Interviewer: The starting design is an antibody Fv against a predicted phage recombinase of the RecA/RadA family, from Alphaproteobacteria.

The target is: MKNYVQPGEHLTLTMAAAVVSGQLVRVGSIVGVAQGNAAEGEDVVLVRRGVFDLPKTAAQAWTAGAKVYLTTEGDLTTTASGNTLIGVAVEAAANPSAIGRVLLDGAIR

The Fv is: VH: QVQLQESGPGLVKPSQTLSLTCSFSGFSSSAMGYRMGWIRQPSGKGLEWLAHIKSKGSTEYNPSLKSRLTISKDTSKNQVSLKITSVTAADTAVYFCARILLAGPFEESWGQGTLVTVSS VL: DIQMTQSTSSLSASVGDRVTITCRASQSISNYLNWYQQKPGKAVKLLIYWASNLSSGVPSRFSGSGSGTDYTLTISSLQQEDFATYFCQQFYSYPFTFGQGTKLEIK

Backbone model:
């Protein structure tokens, strides 16, 4: 295939602001976890699929398999309205835990 | 370079409202995943987390103090404010402002603190 | 709320000593624990995050270990500048809570 470039589960993108390894990053409709540190204007690899411990809306209990949405503030929630579906909870999380364990499915929405 | 500086009244009488301001530079308070928070330390005692405010203005408060706390931010002035109503001597402490990333790596930057004394 | 207990409030040691500071959580916190250093007149400094990861710019003589409810901060060879108070803090659930602190005094 002459037009195949890369698998796409990892994407190298230029950062509009400084990021650190493990940070959840949104670039347009692309959501991923930064694989390394980058300054503004530098490239970093975003990991689009995988299981990650990420910030969670505290006043909310999760059950395993619940759909998880990204808010504009960068916290994860099970509330769909106004938020972008990014994956599912892989285990329960208590109200008021600060962290939830999420499978990112790599889908663009 | 990230910098945070707290300012407050120094002395507040009991039952009044304590108001604190954190002025900052070297970052945007609107960056996704980051939050600005307040922590206090009574003299000779441990640290107590009070509140944080997220990039779009949503908040988390320490439940033991929630009814008396208000955190807010003014993005145009690069400031975050904390108010504590109905203060008592138990609110005497050094108050710290901090910027927090709660992610895979945990990053924090703290101000140097400002002392507030609640006394008649 | 999750209570964090540092059983030792004050500790004296000499330069070059190996120092261990302990912290216990009232429930399992899954390594969601930080260690901080506080010196008089200075901003609080993050030393260790996620129980065992060294924060940027922190000397390698500092290390963290532990799991479940029991965590330790170790200074492998104490230096003059390590005179400070050390706090643990959990971020497993809100409210985030800190230990009472351990003041390290250098002889």
């Amino acid at each position: 295939m002459k037009n195949y470039v890369q698998p796409g589960e990892h994407l190298t993108l230029t950062m509009a602001a400084a990021v650190v390894s493990g940070q959840l990053v949104r670039v347009g409709s692309i959501v991923g976890v930064a694989q390394g540190n980058a300054a503004e204007g530098e490239d970093v690899v975003l990991v689009r699929r995988g299981v990650f411990d990420l910030p969670k809306t505290a006043a909310q209990a999760w059950t395993a398999g619940a759909k998880v949405y990204l808010t504009t503030e960068g916290d994860l929630t099970t509330t769909a309205s106004g938020n972008t579906l990014i994956g599912v909870a892989v285990e329960a999380a208590a109200n008021p835990s600060a962290i939830g364990r999420v499978l990112l499915d790599g889908a663009i929405r | 370079q990230v910098q945070l500086q707290e300012s407050g009244p120094g002395l507040v009488k009991p039952s009044q409202t304590l108001s604190l301001t954190c002025s900052f530079s070297g970052f945007s308070s609107s960056a996704m995943g980051y939050r600005m928070g307040w922590i206090r330390q009574p003299s000779g005692k441990g640290l107590e987390w009070l509140a944080h405010i997220k990039s779009k203005g949503s908040t988390e408060y320490n439940p033991s103090l929630k009814s008396r706390l208000t955190i807010s931010k003014d993005t145009s002035k690069n400031q975050v404010s904390l108010k504590i109503t109905s203060v008592t001597a138990a609110d005497t402490a050094v108050y710290f402002c901090a910027r927090i990333l709660l992610a895979g790596p945990f990053e924090e930057s703290w101000g140097q603190g400002t002392l507030v004394t609640v006394s008649s | 709320d999750i209570q964090m207990t540092q059983s030792t409030s004050s500790l004296s040691a000499s330069v070059g000593d190996r120092v261990t500071i302990t912290c216990r959580a009232s429930q399992s916190i899954s390594n969601y624990l930080n260690w901080y250093q506080q010196k008089p007149g200075k901003a609080v400094k993050l030393l260790i995050y996620w129980a065992s990861n060294l924060s940027s710019g922190v000397p390698s003589r500092f290390s963290g270990s532990g799991s479940g409810t029991d965590y330790t901060l170790t200074i492998s060879s104490l230096q003059q500048e390590d005179f400070a108070t050390y706090f643990c803090q959990q971020f497993y659930s809100y409210p985030f809570t800190f230990g009472q602190g351990t003041k390290l005094e250098i002889k």

How does it sit?

Designer: Every structure and outcome here is predicted, and none is measured. Numbering runs sequentially along each chain. VH Lys56, Gly57 and Ser58 in CDR-H2 hydrogen-bond to target Glu73, while VH Arg35 and Lys54 form salt bridges with target Asp75. CDR-H3 lies along target Val20 to Gln23, and VL aromatics cover target Asp53, Ala98 and Ile99.

Interviewer: What does VH Met32Phe do?

Designer: This CDR-H1 methionine rests against target Val25, Glu73 and Gly74. With phenylalanine the modelled interface improves, and the mutant becomes the running best. The ring meets target Leu70, Thr72, Glu73 and Gly74, although VH Leu102 leaves target Pro55. A broad, rigid side chain probably covers this patch better than a flexible one.

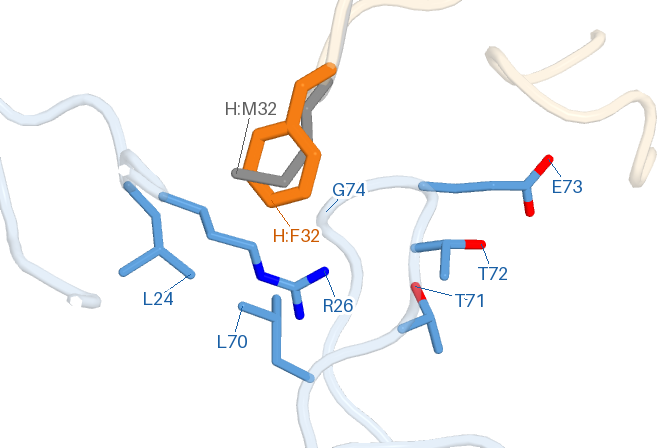
VH Met32Phe near target Leu70, Thr72, Glu73 and Gly74, with the old side chain gray, the new one orange and target residues blue. The close-ups each come from a single predicted structure, whose polar contacts are dashed; some don't hold up in repeat predictions, and the text doesn't count them.

Interviewer: And VH Gly57Leu, where the backbone bonds to target Glu73?

Designer: It ranks far worse, so glycine stays. Leucine only grazes Glu73, and neighbouring VH Lys56 loses its hold on target Thr72 and Glu73. The turn may need glycine's small size or backbone freedom.

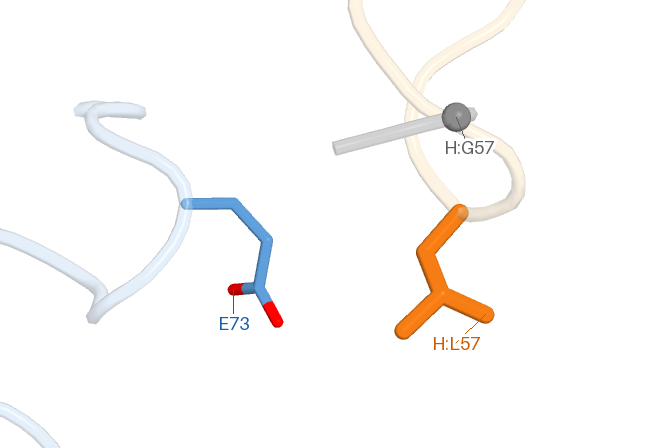
VH Gly57Leu beside target Glu73.

Interviewer: What about VH Arg35Ser, Leu102Asp and Gly104Leu with VL Tyr32Asn?

Designer: VH Arg35 pairs with target Asp75, VH Leu102 touches target Ile99, and VH Gly104 skims target Gly22. VL Tyr32 bonds to target Asp53 and leans on Ile99. The modelled interface deteriorates sharply, and no reliable placement emerges. Losing a salt bridge along with hydrophobic cover could explain it, but no substitution is isolated.

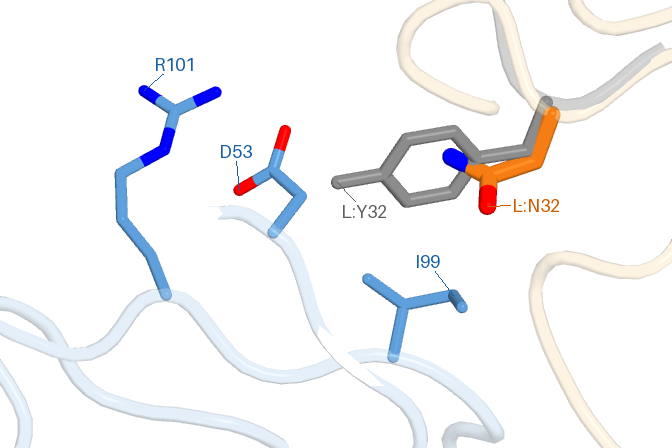
VL Tyr32Asn with target Asp53, Ile99 and Arg101.

Interviewer: Suppose VH Arg35Leu, Ser55Arg and Gly104Pro come with VL Trp50Tyr.

Designer: Besides the arginine's bridge and the glycine's light contact, this involves VH Ser55, at the edge of target Thr72 and Glu73, and VL Trp50, against target Asp53. The mutant ranks far worse, with no dependable pose. Leucine cannot pair with a carboxylate and proline restricts the backbone, so either might contribute.

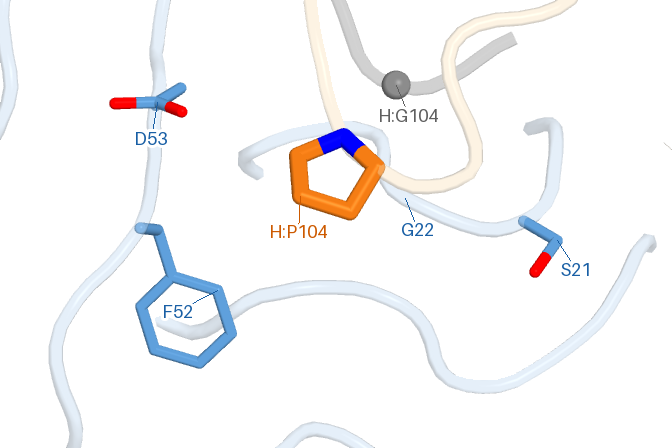
VH Gly104Pro near target Ser21, Gly22, Phe52 and Asp53.

Interviewer: How do VH Ser58Gln and VL Phe91Met fare?

Designer: The serine hydrogen-bonds to target Glu73, and the phenylalanine lies on target Ile99. Replacing both ranks far worse and leaves the binding position uncertain. Glutamine may be too long for the serine's bond, or methionine a poor substitute for the ring.

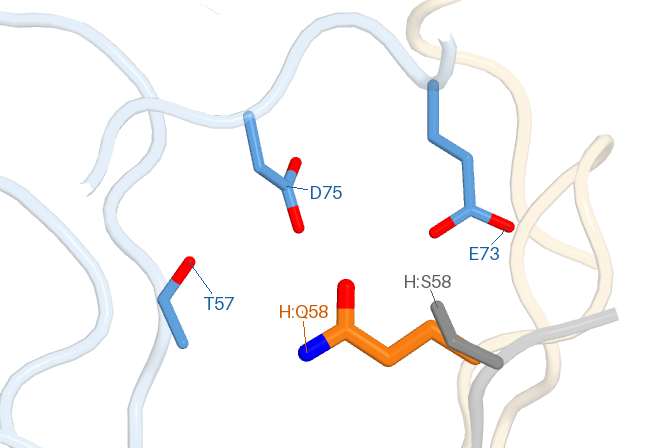
VH Ser58Gln with target Thr57, Glu73 and Asp75.

Interviewer: Take VH Ser55Lys and Ser58Lys with VL Ser93Arg and Tyr94Leu.

Designer: Those VH serines sit by target Glu73. VL Ser93 brushes target Pro96 to Ala98, while VL Tyr94 covers target Ala58 and Ala98 and pairs backbones with Pro96. The modelled interface deteriorates greatly, with no trustworthy arrangement. Long cationic side chains may crowd these loops despite the nearby acid, and losing the ring could add to that.

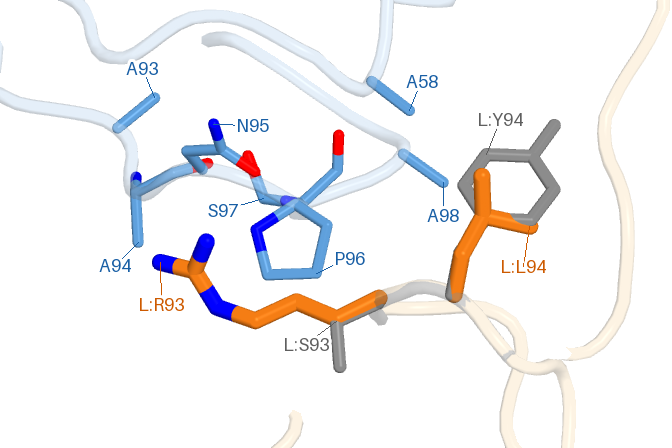
VL Tyr94Leu and Ser93Arg near target Ala58, Pro96, Ser97 and Ala98.

Interviewer: What of VH Ser30Asp with VL Ser30Arg, Phe91Tyr and Tyr92Ser?

Designer: Neither serine has a lasting target contact. VL Phe91 touches target Ile99, and VL Tyr92 pairs backbones with target Ala98. This mutant ranks better, and all four substitutions carry forward. VL Arg30 forms a salt bridge with target Glu91, though close to the like-charged Arg101. VL Ser92 keeps the backbone bond, and VL Tyr91 makes only glancing contact. VH Phe32 gains target Arg26, while VL Trp50 leaves target Asp53. The new bridge is a plausible contributor, but is not tested alone.

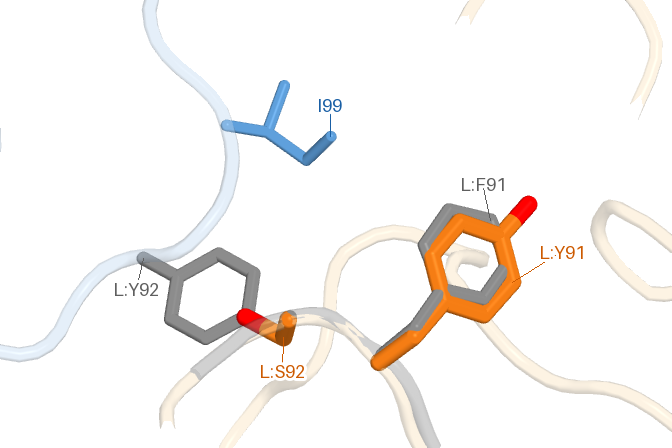
VL Tyr92Ser and Phe91Tyr beside target Ile99.

Interviewer: Does VH Ala31Ser matter?

Designer: This CDR-H1 alanine has no stable partner on the target. The ranking is essentially unchanged, so alanine stays. Serine's hydroxyl finds no partner either.

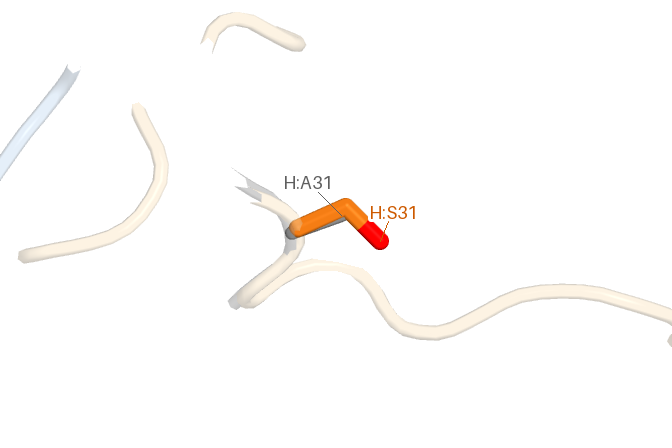
VH Ala31Ser, with no target residue close enough to draw.

Interviewer: And VH Met36Ile, another CDR-H1 position without steady contact?

Designer: The modelled interface holds about level, and methionine is retained. Isoleucine also stays off the target, which probably explains the indifference.

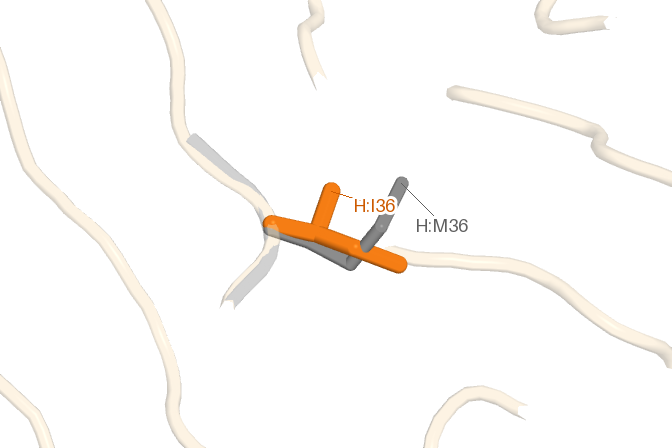
VH Met36Ile, with no target residue in drawing range.

Interviewer: What happens with VH Pro105Asp and VL Tyr91Thr?

Designer: The proline lies across target Val20, Ser21 and Gly22, and the tyrosine grazes target Ala98 and Ile99. The mutant ranks about the same and is not adopted. Aspartate contacts Ser21 and pairs backbones with it, perhaps offsetting the lost packing. Threonine touches as lightly as tyrosine.

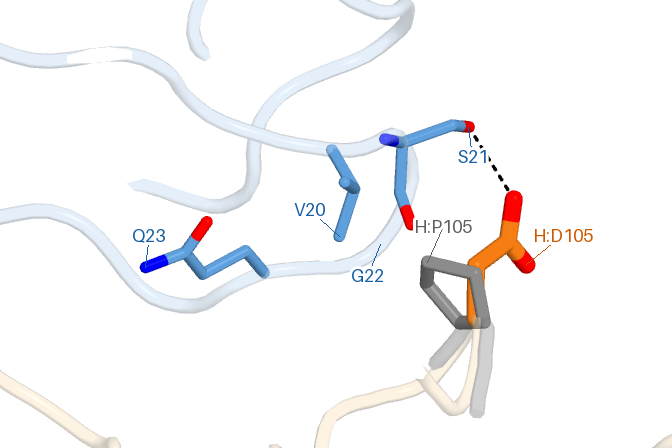
VH Pro105Asp along target Val20 to Gln23.

Interviewer: How about VH Lys56Asp with VL Ser92Tyr?

Designer: The lysine rests on target Thr72 and Glu73, with a backbone bond to the latter, and the serine bonds to target Ala98. The pair ranks worse. VL Tyr92 preserves its backbone bond, but VH Asp56 puts negative charge beside Glu73, and VH Gly57 and Ser58 lose their bonds to that glutamate. Repulsion is the likely cause.

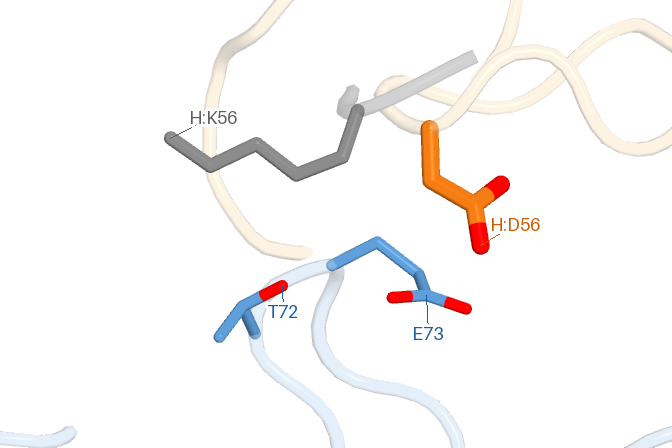
VH Lys56Asp beside target Thr72 and Glu73.

Interviewer: Consider Arg35Asn, Gly57Lys, Gly104Thr and Pro105Leu, all in VH.

Designer: Arg35 and Gly57 hold target Asp75 and Glu73 respectively. The other glycine skims target Gly22 and Asp53, and the proline covers target Val20 to Gly22. The modelled interface deteriorates severely. VH Leu105 now meets target Pro55, Ala98 and Ile99, and the other new residues make no steady contact. VH Phe32 trades target Arg26, Leu70 and Thr72 for a backbone bond to Gln23. That suggests the Fv shifts as its polar anchors go.

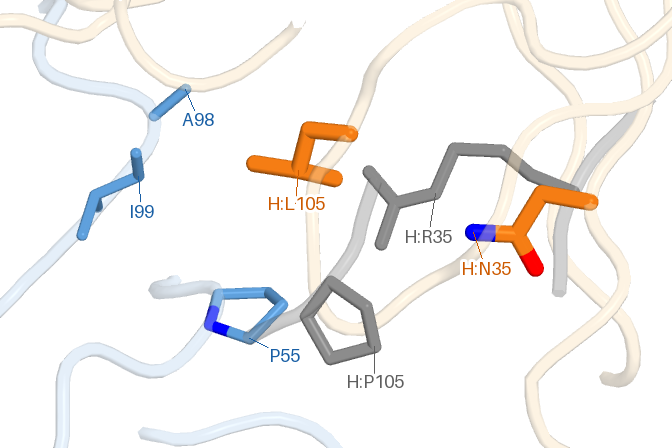
VH Pro105Leu and Arg35Asn with target Pro55, Ala98 and Ile99.

Interviewer: And VH Lys56Leu, Pro105Gly and Glu107Tyr with VL Arg30Ser?

Designer: The lysine contacts target Thr72 and Glu73, the proline covers target Val20 to Gly22, the glutamate just reaches Val20, and the arginine pairs with target Glu91. The ranking hardly moves, so the running best stands. VH Leu56 keeps the backbone bond and packing at Glu73, while the other new residues lack lasting contacts. VH Ser55 gains a backbone bond to Glu73 as VH Gly57 and Ser58 lose theirs, and VH Lys54 loses packing against target Asp75. Apparently neither positive charge at VH 56 nor the Glu91 bridge is essential in this combination.

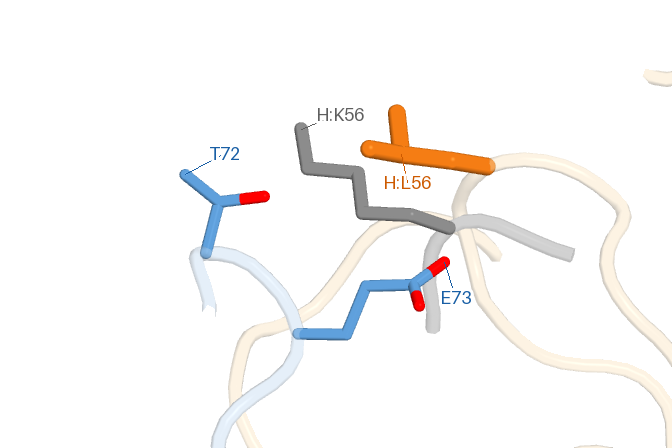
VH Lys56Leu beside target Thr72 and Glu73.

Interviewer: What does VH Arg35His do alone, at the bridge to target Asp75?

Designer: It ranks worse. Histidine makes no steady contact, presumably because it is shorter and mostly uncharged. As a single substitution, it gives direct support for arginine here.

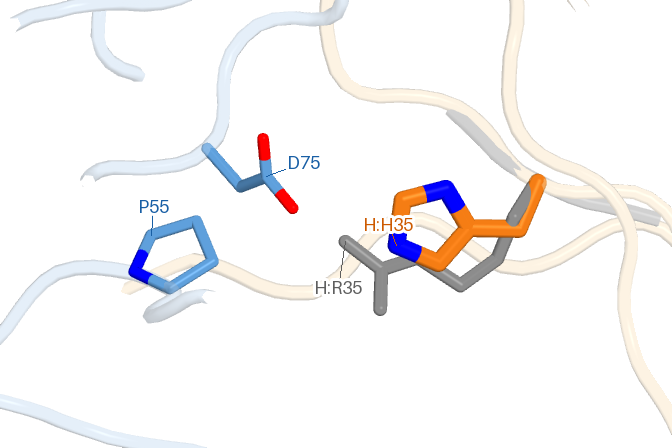
VH Arg35His with target Pro55 and Asp75.

Interviewer: What comes of VH Glu60Tyr with VL Tyr32Glu?

Designer: VH Glu60 brushes target Ala58, while VL Tyr32 bonds to target Asp53 and lies against it and Ile99. The mutant ranks far worse, without a credible pose. I suspect the acid placed near Asp53 and the missing ring, although the VH substitution could contribute.

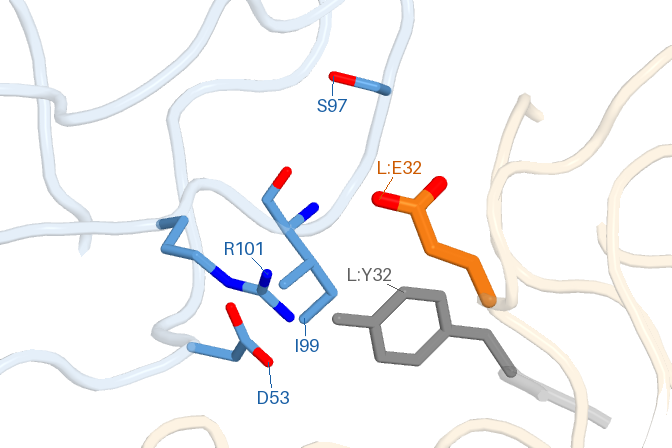
VL Tyr32Glu with target Asp53, Ile99 and Arg101.

Interviewer: And VH Leu102Ile with Glu107Asp?

Designer: In the running best, the leucine lightly touches target Pro55, Ala98 and Ile99, and the glutamate grazes target Val20. The modelled interface is much the same, and neither substitution is kept. Isoleucine still brushes Pro55 and Ile99, while aspartate loses contact. Conservative changes at marginal contacts seem to matter little.

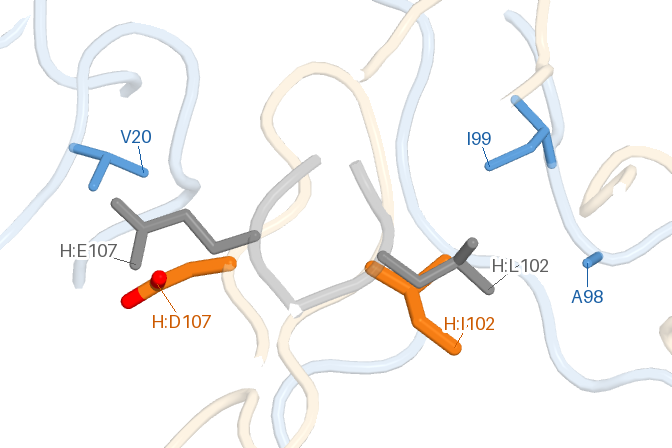
VH Leu102Ile and Glu107Asp with target Val20, Ala98 and Ile99.

Interviewer: How does VH respond to Tyr34Ser, Lys54Val, Gly57Met and Ser58Gly?

Designer: The tyrosine skims target Gln23, the lysine bridges to target Asp75 and rests on Glu73, and the glycine and serine bond to Glu73. The modelled interface deteriorates steeply, and the Fv cannot be placed with confidence. Changing so much of CDR-H2 probably dismantles its fit to the acidic patch.

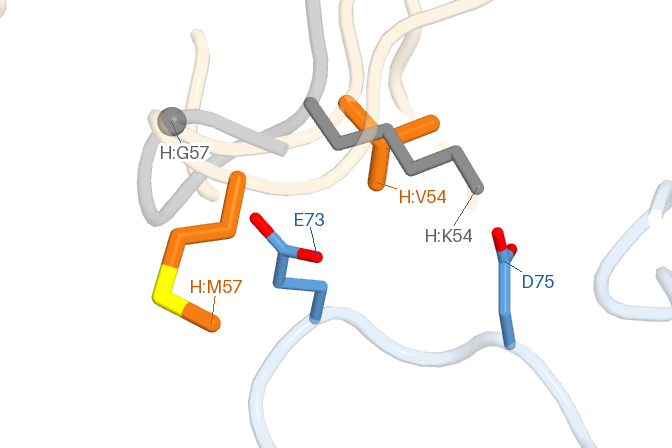
VH Lys54Val and Gly57Met with target Glu73 and Asp75.

Interviewer: What about VH Ser29Leu with Glu108Phe?

Designer: These sit in CDR-H1 and CDR-H3, neither in steady contact with the target. The mutant ranks better and becomes the running best. The new side chains also stay off the target, but VH Phe32 gains target Leu24 and a backbone bond to Gln23, and VH Gly104 pairs backbones with target Gly22. VH Phe32 and Lys56 leave target Thr72, and VH Gly33 loses its bond to target Glu73. The loops may settle differently, though direct contacts do not explain why.

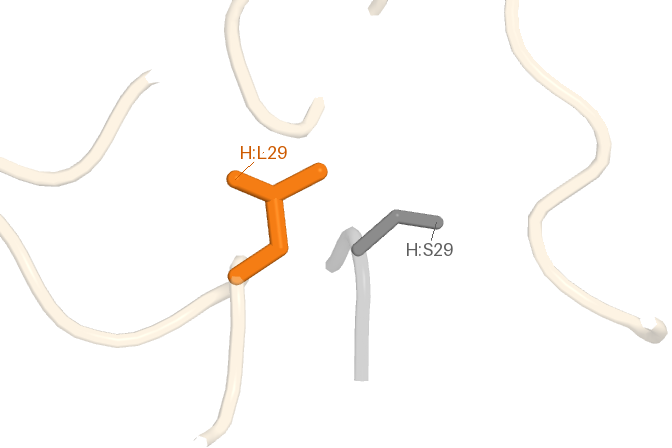
VH Ser29Leu, with no target residue near enough to show.

Interviewer: Which design is best overall?

Designer: That one, which ranks far better than the start and has a confidently predicted interface. It carries VH Ser29Leu, Ser30Asp, Met32Phe and Glu108Phe, with VL Ser30Arg, Phe91Tyr and Tyr92Ser.

Its sequence is: VH: QVQLQESGPGLVKPSQTLSLTCSFSGFSLDAFGYRMGWIRQPSGKGLEWLAHIKSKGSTEYNPSLKSRLTISKDTSKNQVSLKITSVTAADTAVYFCARILLAGPFEFSWGQGTLVTVSS VL: DIQMTQSTSSLSASVGDRVTITCRASQSIRNYLNWYQQKPGKAVKLLIYWASNLSSGVPSRFSGSGSGTDYTLTISSLQQEDFATYFCQQYSSYPFTFGQGTKLEIK

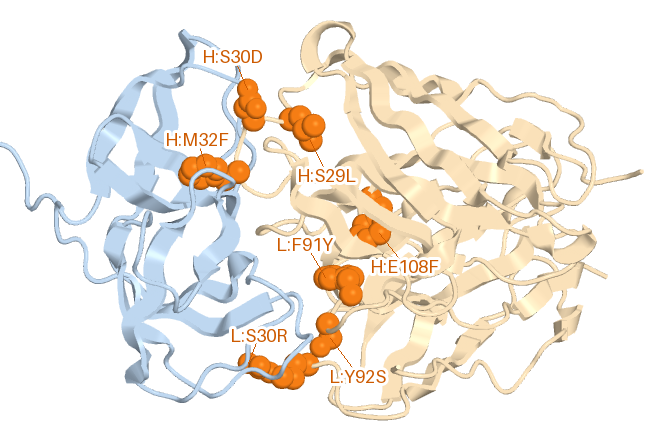
The whole final complex, with the target pale blue, the binder pale orange and side chains that differ from the start as orange spheres.

Interviewer: So what does this target want from a binder?

Designer: The predictions favor long cationic side chains, VH Arg35 and Lys54, at target Asp75, and a compact VH Gly57 and Ser58 turn at target Glu73. They favor phenylalanine at VH 32 against target Leu70, and tyrosines at VL 32 and 94 over target Asp53, Ile99 and Ala98. Of these, only VH 32, 35 and 57 are tested singly, so the rest are less certain. VL 92 bonds through its backbone with either serine or tyrosine, and VH 105 tolerates some variety.

The things to avoid appear to be shortening VH Arg35, adding bulk at VH 57 or 58, and placing acids at VH 56 or VL 32, where they face the target's own carboxylates.